Client: The target is glutaredoxin 3 from Planctomycetia: MSDHQVTIYTRAHCHLCDEAKELLERYGLQLALVDIDADAQLRQRYTTCVPVVIIDGKERFRGRVNEILLRRLLTSSQTPAE

The starting binder is: GKKLNLPKTVDDIIELINEDIDEQMDNYQKQLKKFEKKVKKKYKGDEKKVKKEVEKFQKKLEAEMRKFTEKKNDEQEIRVKELDKKLAKQQ

Predicted starting complex, target first:
Amino acid sequence: MSDHQVTIYTRAHCHLCDEAKELLERYGLQLALVDIDADAQLRQRYTTCVPVVIIDGKERFRGRVNEILLRRLLTSSQTPAE
Amino acid sequence: GKKLNLPKTVDDIIELINEDIDEQMDNYQKQLKKFEKKVKKKYKGDEKKVKKEVEKFQKKLEAEMRKFTEKKNDEQEIRVKELDKKLAKQQ
């Protein structure tokens, strides 16, 4: 069961953002899209590094999603030490 | 601290380049803010000129940051290939 929380900071007319979204969708992930141009502070913070992919609360990729690393993250069994 | 032999896991590989990218983004934003203050003082009262000069400098920094990020992602690709070789031995 792929229960990951995935957020993408993105913008219009961003080829790299489109590629990251399409790759993540192929893995059946539920995506929350955040348009950085909707807020001046987001635009200032993220314009140079979109797409920014956040998985389970951690920023994992910037500019490009590495598919091999993505697969490893999705199959990771590292849980809190319990 | 900087540790060149850090990437032992997926998290280490990801965090290594993300720390570098975050640091460079902070440097970029500091440079932009400093430049904006200087231009506002230099052209006090001429908002159109201030805006044009800041936008020119901002576009330059954005291009440099984009190239930096691409370079870091290329470095990540190399490290991922090394990790993939190690994991293939576990088959």
């Amino acid at each position: 069961m792929s229960d990951h929380q995935v957020t993408i900071y993105t913008r219009a007319h961003c080829h790299l953002c489109d590629e990251a979204k399409e790759l993540l969708e192929r893995y059946g992930l539920q995506l929350a899209l955040v348009d950085i141009d909707a807020d001046a502070q987001l635009r200032q913070r993220y314009t140079t590094c979109v797409p920014v992919v956040i998985i389970d609360g951690k920023e994992r990729f910037r500019g490009r999603v590495n598919e091999i690393l993505l697969r490893r993250l999705l199959t990771s069994s590292q849980t809190p030490a319990e | 601290g900087k540790k060149l032999n850090l990437p032992k896991t997926v998290d280490d590989i990801i965090e290594l380049i993300n720390e570098d990218i975050d640091e460079q983004m902070d440097n970029y934003q500091k440079q932009l803010k400093k430049f904006e203050k200087k231009v506002k003082k230099k052209y006090k009262g001429d908002e159109k000129k201030v805006k044009k000069e800041v936008e020119k400098f901002q576009k330059k920094l954005e291009a440099e940051m984009r190239k930096f990020t691409e370079k870091k992602n290329d470095e990540q690709e190399i490290r991922v290939k090394e990790l993939d070789k190690k994991l293939a031995k576990q088959q």

Consultant: All structures and outcomes here are computed predictions, untested by experiment.

Client: The first mutant carries p.Val54Thr and p.Ile78Arg in the binder's second helix, where neither original residue keeps contact with the target. What happens?

Consultant: Predicted affinity is about the same. Neither replacement engages the target, which probably explains it, although binder Tyr28 loses its contact with target Thr48. The starting design remains the current lead.

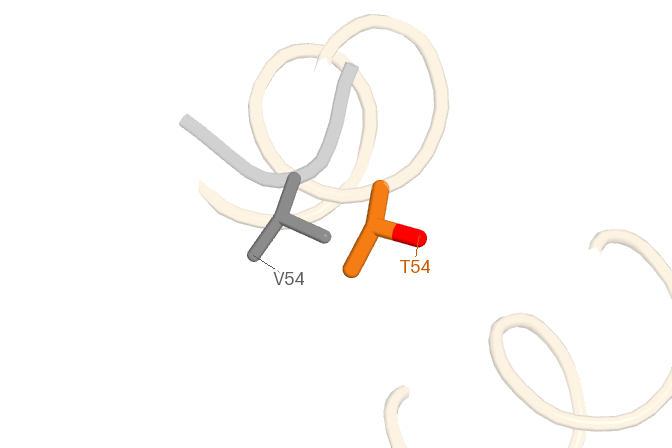
The p.Val54Thr site, with no target residue near enough to draw; close-ups show old side chains gray, new ones orange and target residues blue. Throughout, dashed lines are the polar contacts of just the one model drawn; the text goes by what most predictions agree on, which may be fewer bonds.

Client: What about p.Tyr28Trp and p.Gln29Glu in the first helix, with p.Val80Ile in the second? Tyr28 rests on target Thr48, Gln29 hydrogen-bonds to the backbone of target Gln44, and Val80 meets target Ile68 and Leu69.

Consultant: Predicted affinity decreases sharply, and the binder cannot be placed reliably. Tryptophan may be too bulky beside the target's Thr48 loop, but no mutation is isolated. None is kept.

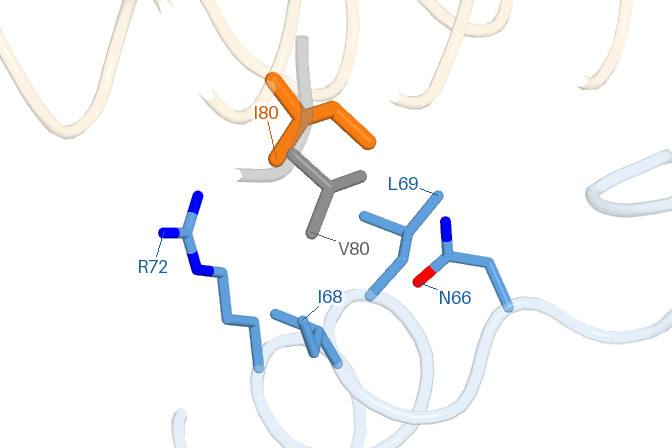
The p.Val80Ile site with target Asn66, Ile68, Leu69 and Arg72.

Client: Next are p.Asp22Glu, p.Met25Gln and p.Asp26Phe, in the first helix. Asp22 forms a salt bridge with target Arg62 near target Glu59, Met25 lies against target Cys49, and Asp26 has no stable partner.

Consultant: There is a large decrease in predicted affinity, so the current lead stands. No dependable pose emerges. Glutamate keeps the charge, but its extra length might spoil the pairing with Arg62; either other mutation could also contribute.

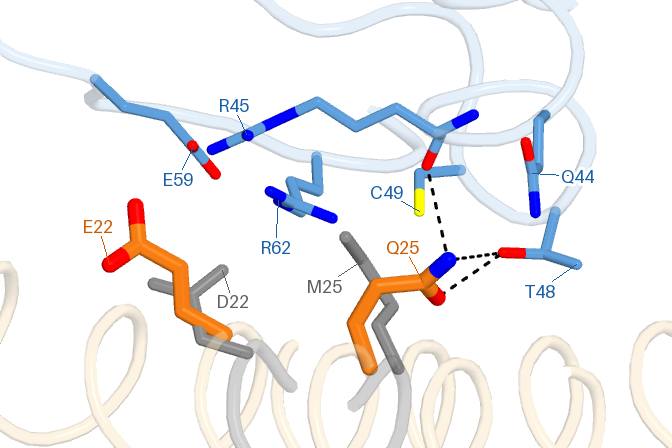
The p.Met25Gln and p.Asp22Glu sites with target Cys49, Glu59, Arg62 and their neighbours.

Client: And p.Tyr28Arg with p.Arg66Met? Tyr28 contacts target Thr48, while Arg66, in the second helix, hydrogen-bonds to the backbone of target Val50.

Consultant: Predicted affinity decreases, and both are dropped. Arg28 finds no lasting partner, and Met66 touches target Leu16 but lacks the hydrogen bond. Contacts with target Arg64, Ile68 and Leu73 are lost elsewhere, so the new hydrophobic contact apparently cannot cover the losses.

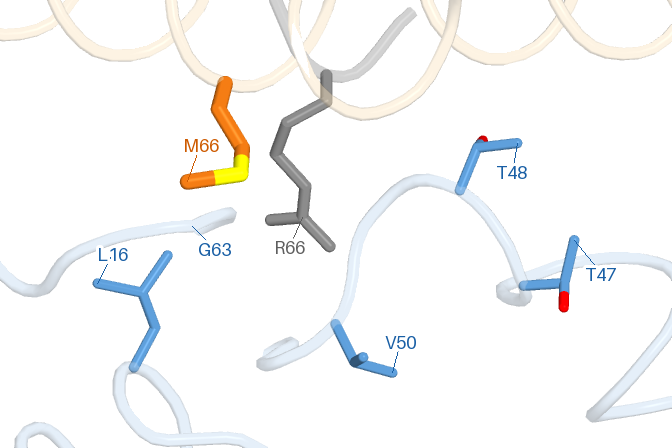
The p.Arg66Met site with target Leu16, Thr47, Thr48, Val50 and Gly63.

Client: How do p.Asp74Glu and p.Leu83Met fare in the second helix? Asp74 forms a salt bridge with target Arg64; Leu83 has no consistent contact.

Consultant: Predicted affinity holds level, leaving the current lead in place. Glu74 only grazes Arg64, while Met83 reaches target Arg72. Binder Pro7 and Ile13 gain contacts, and binder Gln29 loses its hydrogen bond. Gains and losses may cancel.

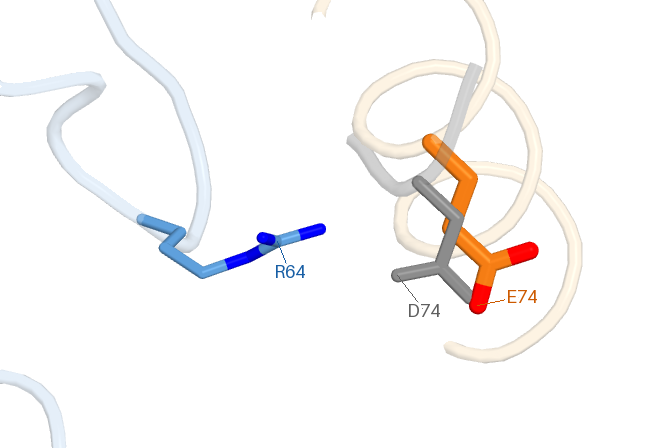
The p.Asp74Glu site with target Arg64.

Client: Another mutant combines p.Ile13Ser, p.Asp74Asn and p.Gln76Arg. Ile13, in the first helix, brushes target Leu69; in the second, Gln76 rests on that leucine and Asp74 pairs with target Arg64.

Consultant: Predicted affinity decreases greatly, with no trustworthy pose, and the mutant is discarded. Removing a negative charge and adding a positive one near Arg64 may be unfavourable, and serine offers Leu69 less hydrophobic surface.

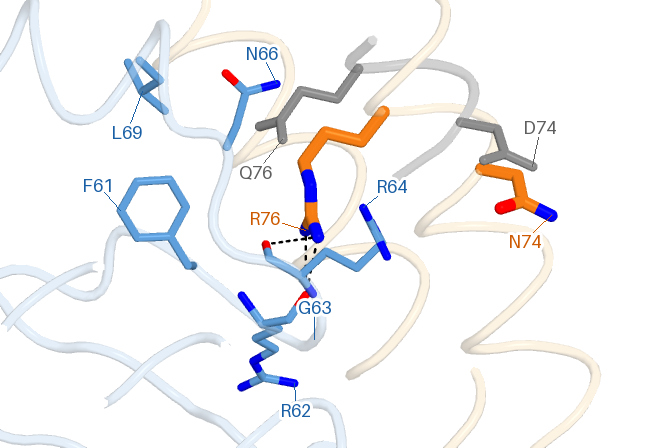
The p.Gln76Arg and p.Asp74Asn sites with target residues including Arg62, Arg64 and Leu69.

Client: What of p.Glu77Arg and p.Leu83Val, in the second helix? Glu77 also has a salt bridge to target Arg64, while Leu83 has no regular partner.

Consultant: A steep decrease in predicted affinity rules out the pair. The binding geometry is uncertain, but reversing the charge plausibly turns attraction to Arg64 into repulsion. The valine's share is unknown.

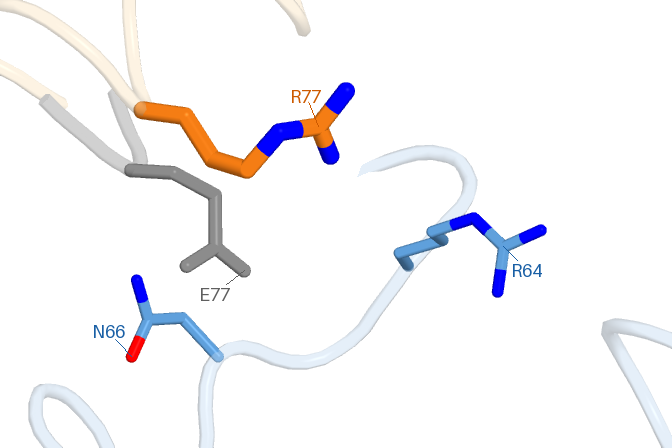
The p.Glu77Arg site with target Arg64 and Asn66.

Client: Then p.Met25Leu with p.Asn73Asp? Met25 touches target Cys49. Asn73, in the second helix, hydrogen-bonds to the backbone of target Arg62 and leans on target Arg64.

Consultant: This mutant's predicted affinity decreases sharply, no clear pose forms, and it is set aside. Asparagine can donate a hydrogen bond to a backbone carbonyl, whereas aspartate cannot. That may be the cost, though the branched leucine could matter too.

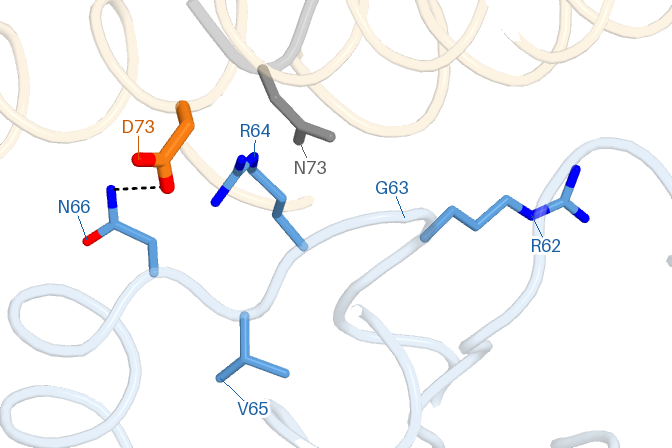
The p.Asn73Asp site with target Arg62 through Asn66.

Client: Consider p.Ile21Met, p.Thr69Ile and p.Glu77Met. Ile21, in the first helix, sits against target Arg62. In the second, Thr69 skims target Arg62 and Gly63, and Glu77 pairs with target Arg64.

Consultant: Predicted affinity increases, and this becomes the current lead. Met21 still meets Arg62, Ile69 settles against target Cys49, and Met77 lightly touches target Asn66. Binder Asp22 also no longer sits close to the like-charged target Glu59. Better hydrophobic packing and less repulsion may explain the shared gain, and the Glu77 salt bridge appears dispensable here.

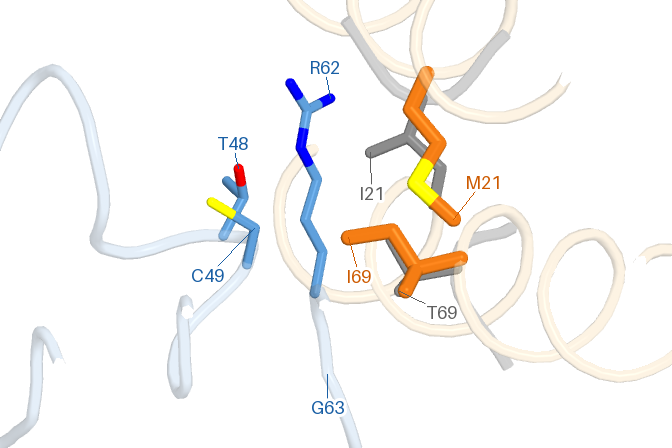
The p.Thr69Ile and p.Ile21Met sites with target Thr48, Cys49, Arg62 and Gly63.

Client: On that background, what do p.Gln29Leu, p.Arg66Lys and p.Asp84Asn do? Gln29 and Arg66 now just graze target Gln44 and Thr48, respectively. Asp84, late in the second helix, forms a salt bridge with target Arg72.

Consultant: They decrease predicted affinity and are not kept. Leu29 still grazes Gln44, Lys66 has no firm contact, and Asn84 only brushes target Ile68 and Arg72. Binder Asn18 and Met25 also lose packing. The missing salt bridge is a likely contributor.

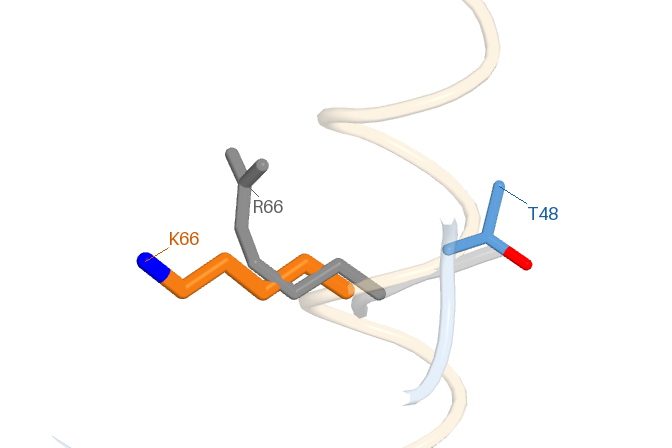
The p.Arg66Lys site with target Thr48.

Client: What about p.Arg66Gln with p.Asn73His? Arg66 skims target Thr48, and Asn73 holds the backbone of target Arg62 while touching target Arg64.

Consultant: The decrease in predicted affinity is large, and the current lead stays. Without a reliable pose the cause is conjecture, but histidine's ring may not fit where the small amide meets the backbone. Both mutants replacing Asn73 fare badly, each with another mutation present.

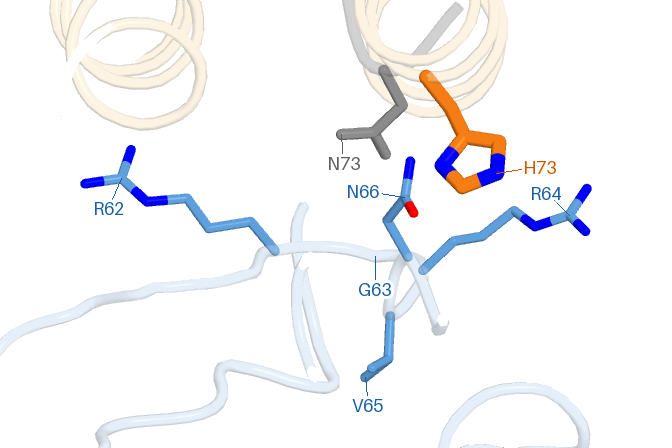
The p.Asn73His site with target Arg62 through Asn66.

Client: And p.Asp22Met with p.Tyr28Trp? Asp22 pairs with target Arg62, and Tyr28 lies on target Thr48.

Consultant: Predicted affinity decreases steeply, leaving the binder's placement unresolved, and neither carries forward. Methionine cannot form the salt bridge, and tryptophan may again be too large; either could be responsible.

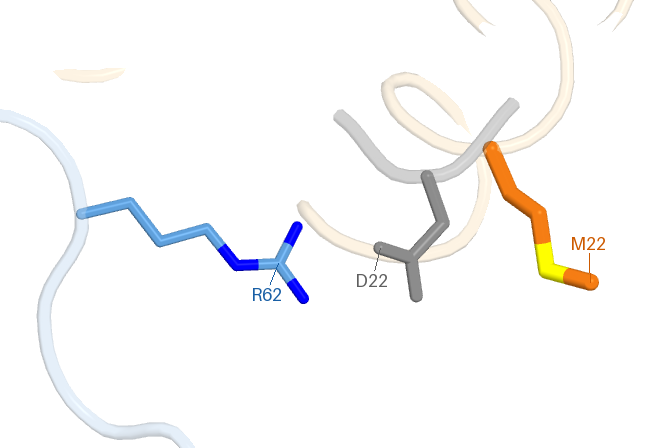
The p.Asp22Met site with target Arg62, the mutant overlaid on the earlier design's pose.

Client: Next come p.Gln29Met and p.Glu62Met. Gln29 brushes target Gln44, and Glu62, in the second helix, contacts target Thr48.

Consultant: Predicted affinity is essentially unchanged, so the current lead is retained. Met29 sits more fully against Gln44 and Met62 spans target Thr47 and Thr48, but binder Val10 leaves target Leu69. The extra packing seems to bring little net benefit.

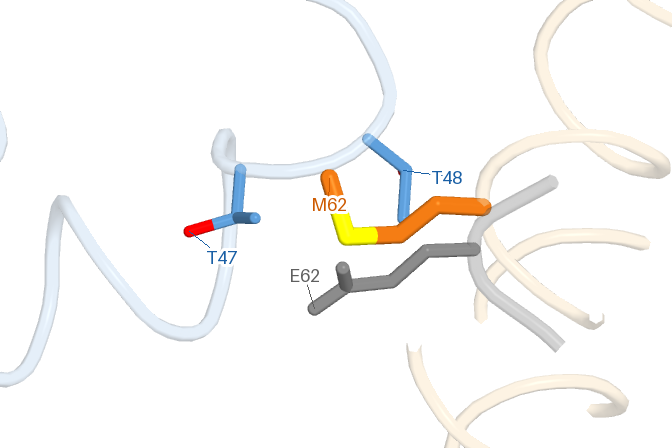
The p.Glu62Met site with target Thr47 and Thr48.

Client: How about p.Glu15Arg, p.Val80Ile and p.Asp84Phe? Glu15, in the first helix, grazes target Lys58, Val80 meets target Leu69, and Asp84 pairs with target Arg72.

Consultant: Predicted affinity decreases, so the set is dropped. Arg15 has no steady partner, Ile80 stays on Leu69, and Phe84 lies against target Ile68 and Arg72. Binder Ile14 and Gln76 lose contacts. An aromatic ring may be a poor exchange for the salt bridge.

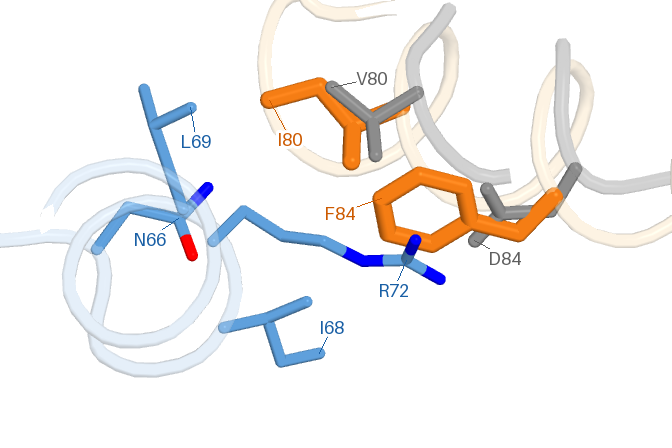
The p.Asp84Phe and p.Val80Ile sites with target Asn66, Ile68, Leu69 and Arg72.

Client: What follows from p.Met25Arg and p.Gln29Leu? Met25 rests on target Cys49, and Gln29 lightly touches target Gln44.

Consultant: An increase in predicted affinity makes this the current lead. Arg25 lies along target Arg45, and Leu29 fits against Gln44. Packing on this target helix may help, but the contacts explain the gain poorly: Arg25 is near the positive charges of target Arg45 and Arg62, binder Asp74 loses its salt bridge, and binder Val10 leaves target Leu69.

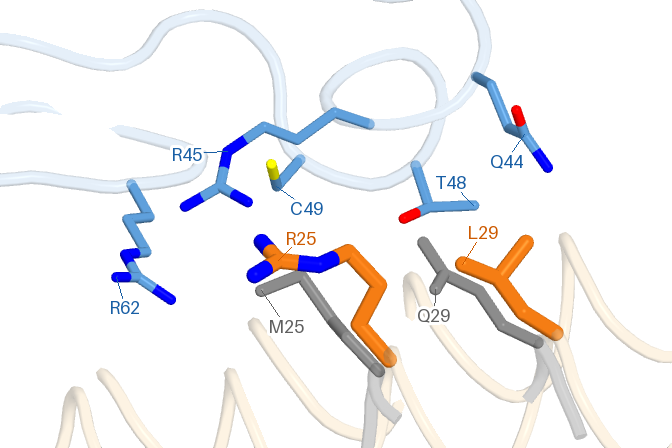
The p.Met25Arg and p.Gln29Leu sites with target Gln44, Arg45, Thr48, Cys49 and Arg62.

Client: Then p.Tyr28His with p.Asp84Ala? Tyr28 still contacts target Thr48, and Asp84 still pairs with target Arg72.

Consultant: Predicted affinity decreases heavily, and both are rejected. His28 fails to hold Thr48, and Ala84 scarcely reaches Arg72. The binder probably loses support at both ends of the interface.

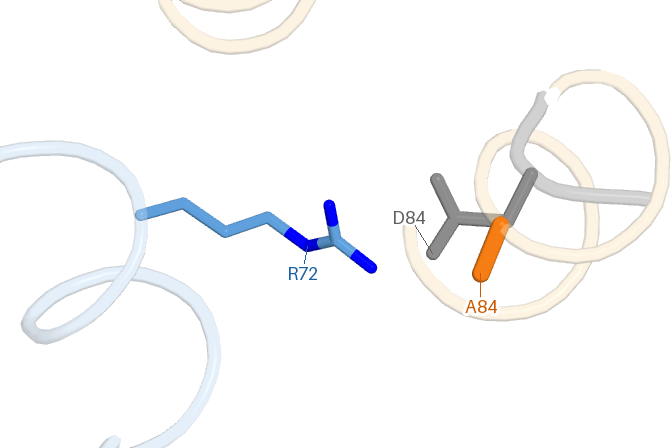
The p.Asp84Ala site with target Arg72.

Client: What about p.Gln31Lys with p.Val80Ile? Gln31, in the first helix, has no stable target contact; Val80 touches target Leu69.

Consultant: Here predicted affinity increases, and both join the current lead. Lys31 stays off the target, and Ile80 remains on Leu69. The larger isoleucine might fill that contact better, or lysine might act indirectly; the contacts do not decide it. The earlier losses with p.Val80Ile may therefore reflect its companion mutations.

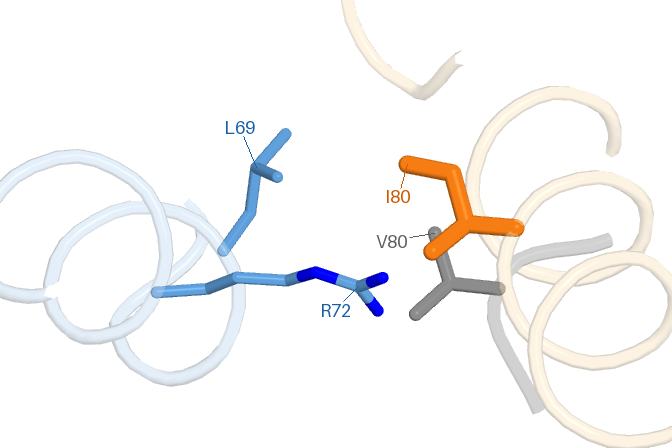
The p.Val80Ile site with target Leu69 and Arg72.

Client: Another mutant has p.Pro7Met in a loop, plus p.Glu19Gly and p.Lys33Asn in the first helix. None of the original residues steadily touches the target.

Consultant: Its predicted affinity decreases, so it is not adopted. The replacements make no lasting contacts either. Binder Ile14 gains target Leu69, but binder Met77 loses it, and binder Asn18 loses a hydrogen bond to target Arg62. Glycine and asparagine may weaken the helix, and removing proline may loosen the loop.

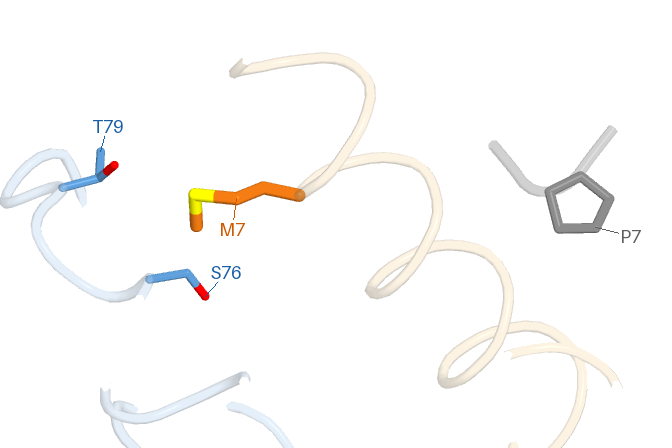
The p.Pro7Met site with target Ser76 and Thr79, the old binder overlaid on the new pose.

Client: And p.Lys49Ala with p.Glu55Asp? Both sites are in the second helix, without persistent target contacts.

Consultant: Predicted affinity hardly moves, probably because the new residues also stay clear of the target. The current lead is unchanged.

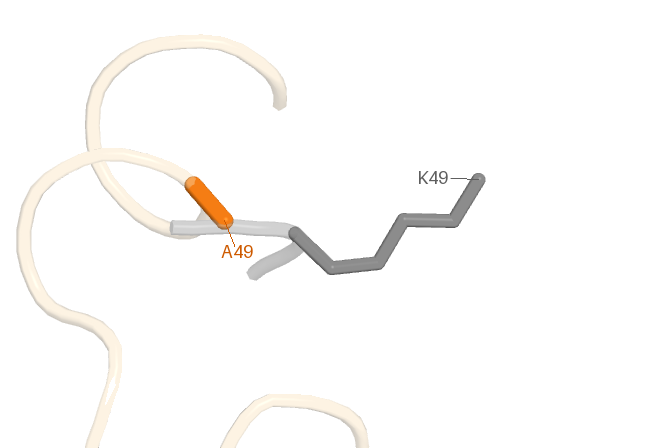
The p.Lys49Ala site, with no target residue near enough to draw.

Client: Which design is best overall?

Consultant: The one carrying p.Ile21Met, p.Met25Arg, p.Gln29Leu, p.Gln31Lys, p.Thr69Ile, p.Glu77Met and p.Val80Ile. It shows a large increase in predicted affinity over the start, with a confidently modelled interface. Its sequence is: GKKLNLPKTVDDIIELINEDMDEQRDNYLKKLKKFEKKVKKKYKGDEKKVKKEVEKFQKKLEAEMRKFIEKKNDEQMIRIKELDKKLAKQQ

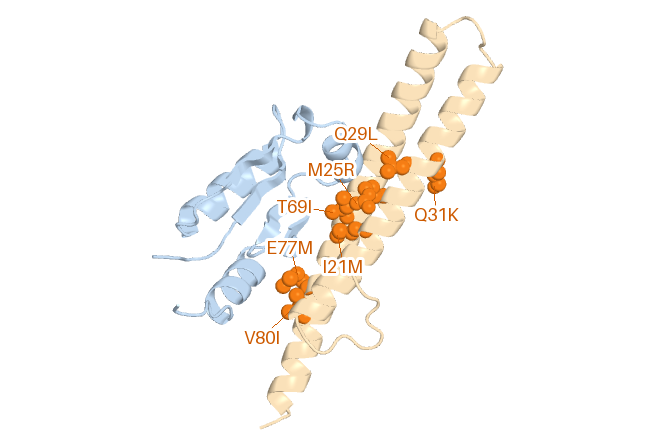
The whole final complex, target pale blue and binder pale orange, with side chains that differ from the start as orange spheres.

Client: What does this target want from a binder?

Consultant: The predictions favor acidic side chains facing its basic ones: binder Asp11 with target Lys58 and Arg60, Asp22 with target Arg62, and Asp84 with target Arg72. They also favor small amides at binder positions 18 and 73, hydrogen-bonding to the backbone of the target strand at Glu59 and Arg62.

Around these, they favor largely hydrophobic packing: binder Tyr28 and Met65 on target Thr48, Met21 on target Arg62, Leu29 on target Gln44, Ile69 on target Cys49, and Met77 and Ile80 on target Leu69. Binder Arg25 is accommodated against target Arg45 despite its charge.

They disfavor mutants that replace binder Asp22, Tyr28, Asn73 or Asp84, add arginine near target Arg64, or put glycine in the first helix. Every mutant combines mutations, so each preference at a single position remains an inference.